# Designing an antibody Fv against a Clostridiaceae NifU-domain protein

The target was the NIF system FeS cluster assembly NifU N-terminal domain-containing protein from Clostridiaceae.

Target sequence: MATVPEKLAAYAKMENIMPPDAQCTGCVQGDDRLVILGFKTERKLITEIGYLSSDAKLPILHACMNALCELMKGKAVVTAGLPQRNAIAKLLSDNGTLSEADQSFAIMAELALNYAVCDYASRCKE

Starting Fv: VH: QVQLQQSGAELMKPGASVKISCKATGYDIRYYYTEWVKQRPGHGLEWIGEILAGVGGTNYNEKFKGKATFTADTSSNTAYMQLSSLTSEDSAVYYCARSRNTSYSIIDYWGQGTSVTVSS VL: DIKMTQSPSSMYASLGERVTITCKASQDIDDYLSWFQQKPGKSPKTLIYRASKLLDGVPSRFSGSGSGQDYSLTISSLEYEDMGIYYCLQSYGEPDTFGSGTKLEIK

Structures and binding outcomes alike were predicted, and nothing was measured. Numbering runs sequentially along each chain; antibody residues are marked VH or VL, and unmarked residues are the target's.

## Candidate 1

Three VH replacements came together: R to V at position 30 (CDR-H1), L to T at 52 (CDR-H2) and S to Y at 103 (CDR-H3). The first two residues had only grazed L52 and S53, respectively, while the serine had hydrogen-bonded to the A12 backbone and to H62.

The candidate was a poorer predicted binder than the starting design. The tyrosine lay against A12, A56, K57, P59 and H62 but made neither hydrogen bond, and VL R50 lost hold of K13. Extra bulk may have been poor compensation for polar contacts, though no replacement was tested alone.

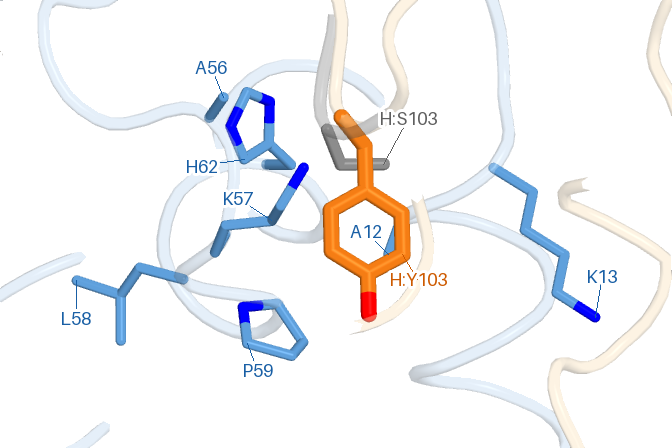
VH S to Y at position 103 near A12, K57, P59 and H62, with the old side chain gray, the new one orange and target residues blue. The close-ups each come from a single predicted structure, whose polar contacts are dashed; the text goes by what most predictions agree on, which may be fewer bonds.

## Candidate 2

In CDR-H2, VH G to A at position 57 replaced a residue with no lasting target contact.

This candidate outperformed the starting design in silico and became the current lead. The added methyl group rested on S54, probably filling a small gap and perhaps stiffening the loop, although VH N101 lost its hydrogen bond to the S53 backbone.

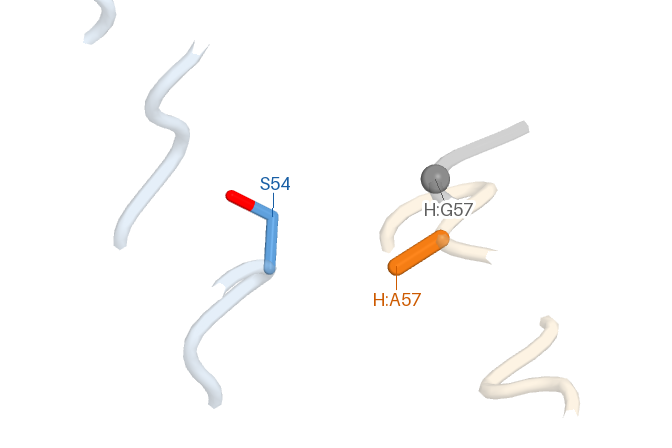
VH G to A at position 57, beside S54.

## Candidate 3

VH T to N at position 102 was combined with VL Y to V at 32 (CDR-L1) and VL G to Y at 93 (CDR-L3). In the current lead, the threonine had brushed A56 and H62, the tyrosine had packed against K13, and the glycine had grazed K57.

The combination was expected to enhance affinity, and all three were carried forward. VH N102 hydrogen-bonded to the backbones of Y51 and S53, VL V32 still met K13, and VL Y93 reached M1. VH Y104 and VH I106 gained packing on K13 and E15, while VL R50 lost a salt bridge to E15. An amide suits exposed strand backbone, making the asparagine a plausible contributor, but credit could not be divided.

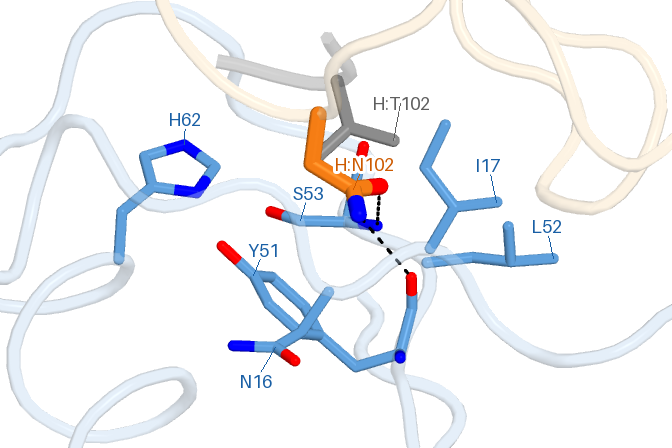
VH T to N at position 102, near Y51, L52 and S53.

## Candidate 4

VH Y to E at position 31 replaced a CDR-H1 ring that had covered M18, P20 and L52 and hydrogen-bonded to the P20 backbone.

The candidate was predicted to bind worse than the current lead. Glutamate only skimmed those residues and P19. A short, charged side chain probably suited this largely nonpolar patch poorly, and it could not donate a hydrogen bond to a backbone carbonyl.

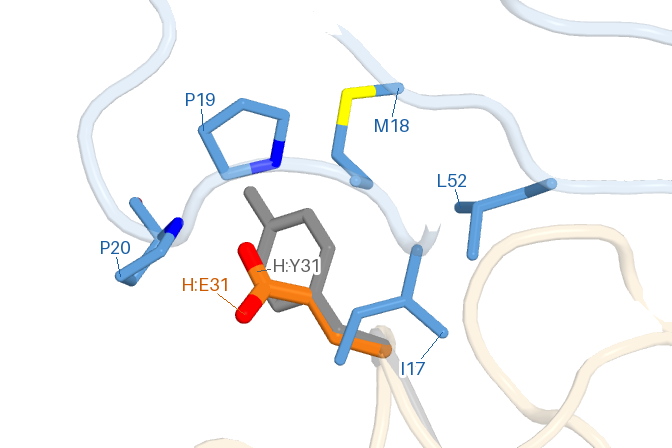
VH Y to E at position 31, near M18, P19, P20 and L52.

## Candidate 5

The replacements were VH N to Y at position 59 and VH I to L at 106. The asparagine had lightly touched S54 and A56, and the isoleucine had rested on E15.

This pair was far inferior by the score. Yet the tyrosine packed and hydrogen-bonded along S54, D55 and A56, and the leucine kept the E15 contact. VH N102 lost its bond to S53, but the contacts did not account for so large a decline.

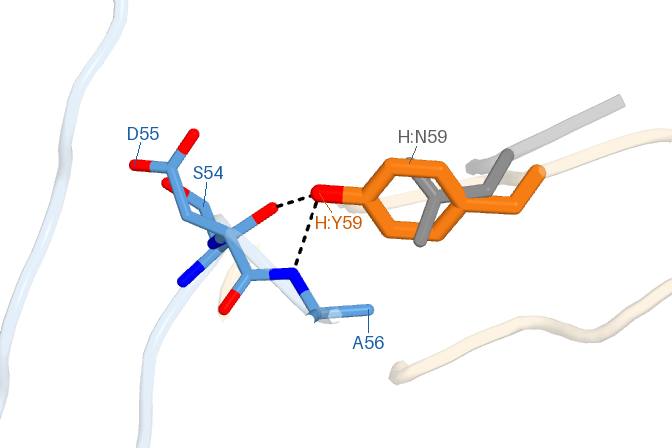
VH N to Y at position 59, alongside S54, D55 and A56.

## Candidate 6

VH S to L at position 103 accompanied VL S to E at 91. The VH serine had bonded to the A12 backbone and packed on H62; the VL serine had bonded to K57 through its own backbone.

The candidate underperformed the current lead in silico. Leucine touched the same residues as tyrosine had in candidate 1, again without the A12 bond. VL E91 made no steady contact, and VL D96 lost its salt bridge to K57, although VL E94 gained one. Disturbance at either site could have been responsible.

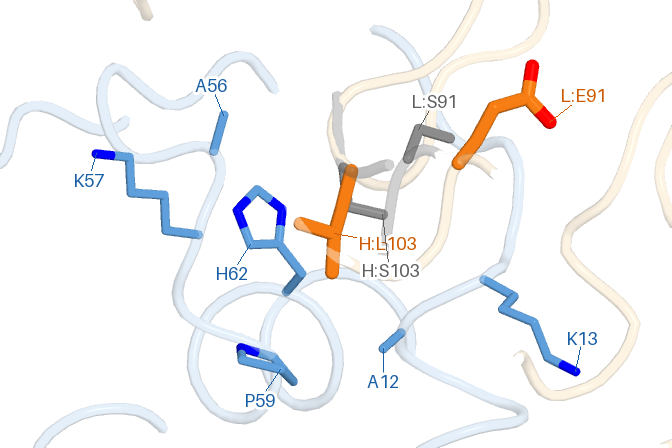
VH S to L at position 103 and VL S to E at position 91, with A12, K57, P59 and H62.

## Candidate 7

This candidate carried VH A to R at position 57 and VL Y to R at 93. The outgoing residues had packed against S54 and M1, respectively.

The pair was expected to reduce affinity greatly. VH R57 hydrogen-bonded to the S54 backbone, but VH Y33 and VH N102 lost their bonds to S53, and VH V55 left I36. VL R93 merely grazed K57. One arginine may have crowded its neighbors, and the other may have been unwelcome near a lysine.

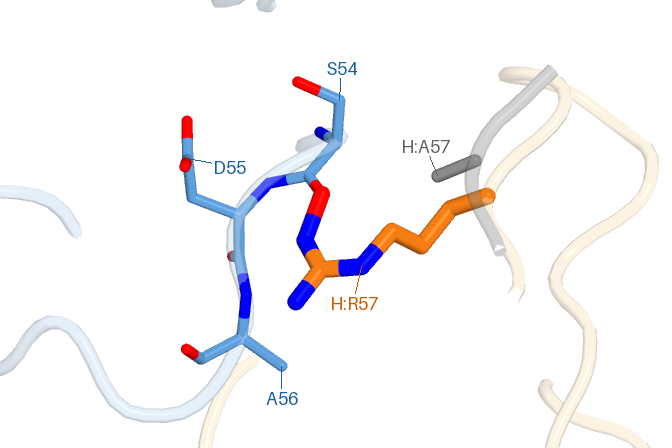
VH A to R at position 57, near S54, D55 and A56.

## Candidate 8

VH R to I at position 100 was joined by VL Y to S at 93 and VL E to Q at 94. The arginine had formed a salt bridge with E15, the tyrosine had touched M1, and the glutamate had brushed K57.

The result was a poorer predicted binder. VH I100 scarcely reached I17, VL S93 grazed K57, and VL Q94 packed on that lysine, while VL S91 lost its bond to it. Losing the E15 charge pair was a likely, but unisolated, cost.

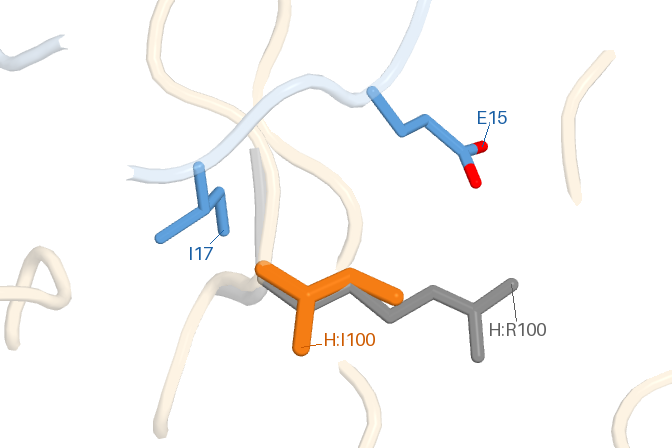
VH R to I at position 100, near E15 and I17.

## Candidate 9

VH Y to L at position 32 replaced a CDR-H1 ring that had leaned on I17.

Predicted binding was about the same, and the current lead stayed. Leucine also packed on I17, suggesting that nonpolar bulk sufficed. The bonds from VH N102 to S53 and from VL S91 to K57 disappeared without evident penalty, so neither loss alone seemed to explain other declines.

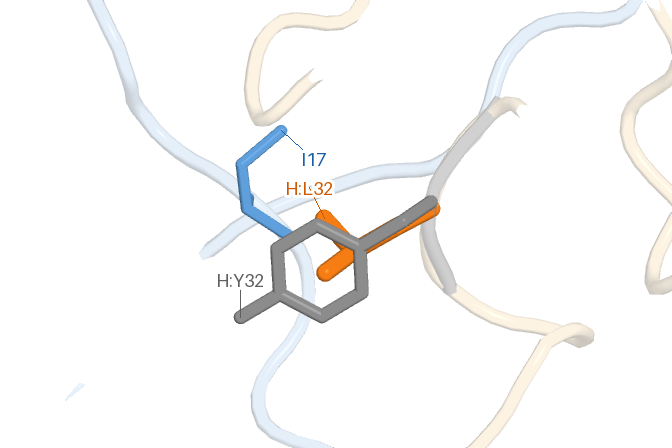
VH Y to L at position 32, beside I17.

## Candidate 10

VH Y to R at position 31 again removed the ring that had engaged M18, P20 and L52.

The candidate was comparable by the score and was not carried forward. Arginine lay along P19 and P20 and hydrogen-bonded to the M18 backbone. Unlike glutamate, it apparently matched tyrosine's reach and ability to donate a hydrogen bond.

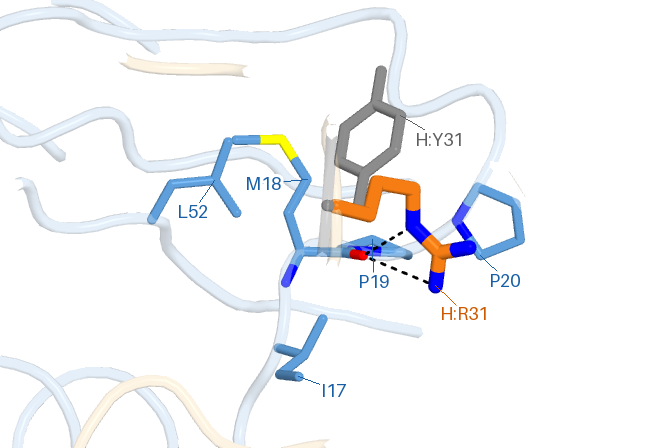
VH Y to R at position 31, near M18, P19 and P20.

## Candidate 11

At the start of CDR-H2, VH E to L at position 50 replaced a residue in only faint contact with A56.

The replacement was expected to reduce affinity. Leucine made no stable target contact, VH Y32 left I17, and VH N102 lost its S53 bond. The glutamate may have supported the binding loops indirectly, but the contacts offered no clear explanation.

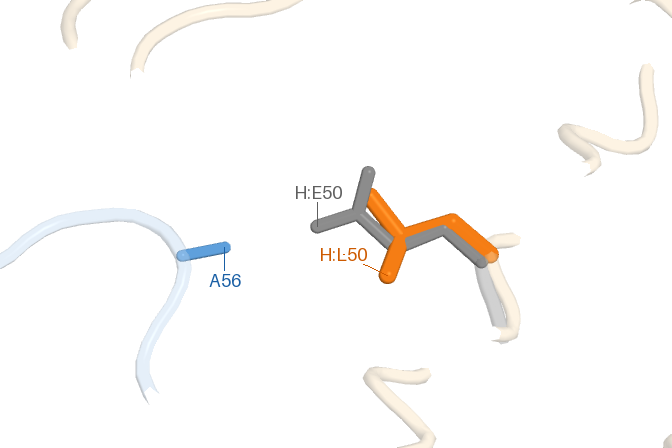
VH E to L at position 50, near A56.

## Candidate 12

VH S to D at position 103 was tested alone, replacing the serine that had engaged A12 and H62.

This candidate was predicted to bind far worse. Aspartate lost those contacts and sat close to the like-charged E15, while VH Y31 lost its P20 bond and VH Y104 left A12. Repulsion probably compounded the loss of the A12 hydrogen bond, which tyrosine and leucine had also failed to make.

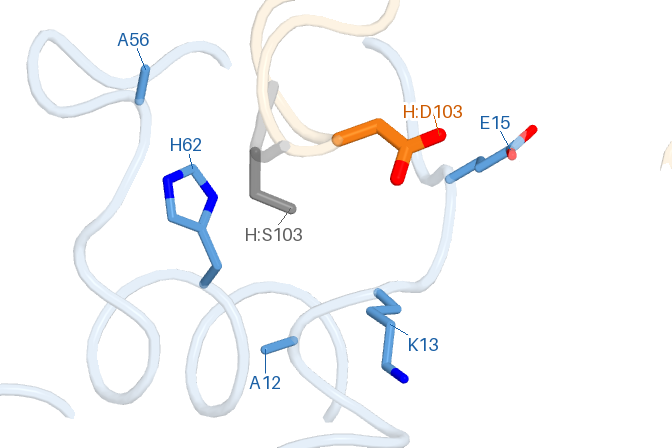
VH S to D at position 103, near A12, E15 and H62.

## Candidate 13

VH N to S at position 102 removed the amide that had bonded to the Y51 and S53 backbones and packed on Y51 and L52.

The candidate was inferior by the score. Serine made only glancing contacts around A12 to M14, A56 and H62, much as the original threonine had with the latter two. Both were probably too short to anchor the strand, which supported a role for asparagine in candidate 3.

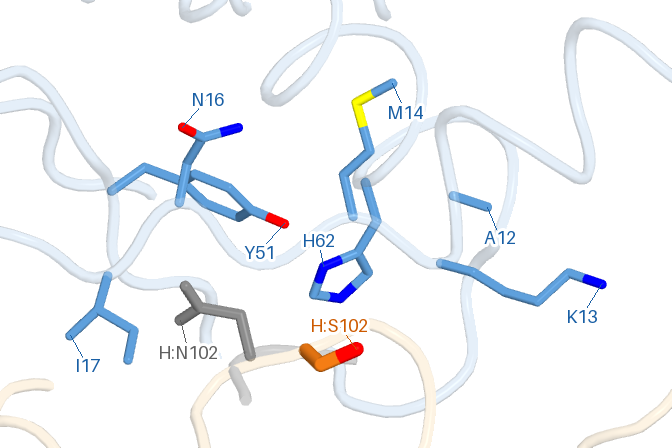
VH N to S at position 102, with A12, M14, Y51 and H62.

## Candidate 14

The replacements were VH V to L at position 55 (CDR-H2) and VH I to L at 107 (CDR-H3). The valine had packed against L34, I36, L52 and S54; the isoleucine had made no steady target contact.

This was a better predicted binder, and it became the current lead with both replacements. VH L55 kept the valine's contacts and added S53, while VH N59 and VH Y104 gained bonds to the S54 and K57 backbones. The longer side chain probably fitted the hydrophobic strand surface better, though VH L107, still away from the target, may have helped indirectly.

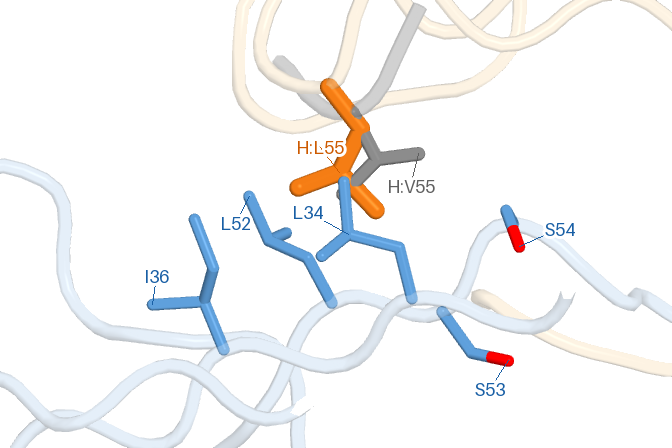
VH V to L at position 55, near L34, I36, L52, S53 and S54.

## Candidate 15

VH Y to I at position 104 was paired with VL Y to G at 93. The VH tyrosine had packed on A12, K13 and K57 and hydrogen-bonded to the A56 and K57 backbones; the VL tyrosine by now only grazed K57.

The candidate underperformed the current lead in silico. Isoleucine just brushed K13 and A56, and glycine stayed marginally in touch with K57. Losing the well-connected VH ring seemed the likelier cause, although the two were not separated.

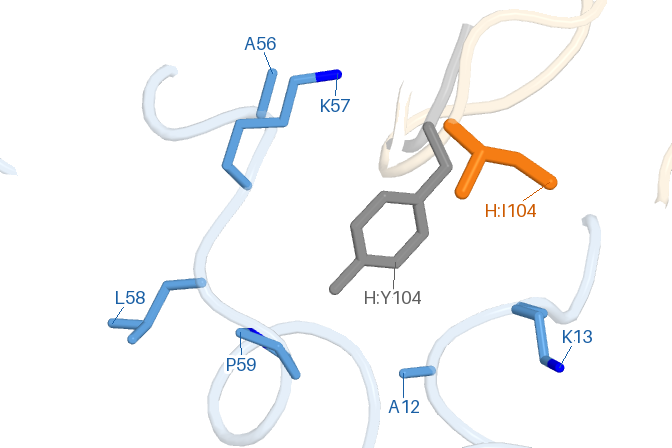
VH Y to I at position 104, near A12, K13, A56 and K57.

## The final design

Candidate 14 was the best overall, a far better predicted binder than the start, with a confidently modelled interface. It carried VH A57, VH N102, VL V32, VL Y93, VH L55 and VH L107.

Final Fv: VH: QVQLQQSGAELMKPGASVKISCKATGYDIRYYYTEWVKQRPGHGLEWIGEILAGLGATNYNEKFKGKATFTADTSSNTAYMQLSSLTSEDSAVYYCARSRNNSYSILDYWGQGTSVTVSS VL: DIKMTQSPSSMYASLGERVTITCKASQDIDDVLSWFQQKPGKSPKTLIYRASKLLDGVPSRFSGSGSGQDYSLTISSLEYEDMGIYYCLQSYYEPDTFGSGTKLEIK

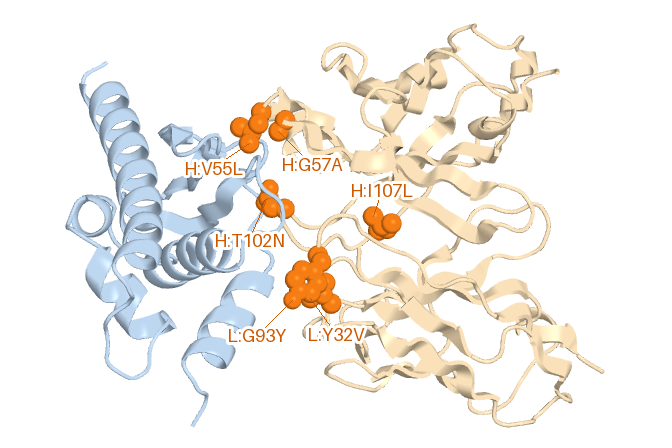
The final complex, with the target pale blue, the Fv pale orange and side chains that differ from the start as orange spheres.

## What the predictions favored

The predictions favored a CDR-H3 with asparagine at VH 102 for the Y51 and S53 backbones, and small, neutral serine at VH 103 for A12 and H62. With less direct evidence, they favored arginine at VH 100 opposite E15 and tyrosine at VH 104 across A12, K13 and K57.

Elsewhere, the best design placed leucine at VH 55 over L34, I36 and L52, and alanine at VH 57 against S54. VH 31 accepted a long hydrogen-bond donor, tyrosine or arginine, and VH 32 accepted tyrosine or leucine against I17. VH Y33 bonded to the S53 and S54 backbones, while VL D30 and VL D96 paired with K13 and K57; these three were never varied.

The predictions disfavored acidic residues at VH 31 and especially VH 103, serine at VH 102, and leucine at VH 50. Bulky residues at VH 57, VH 59 and VH 103 also warranted caution: though tested only in combinations, they added contacts in candidates predicted to bind worse.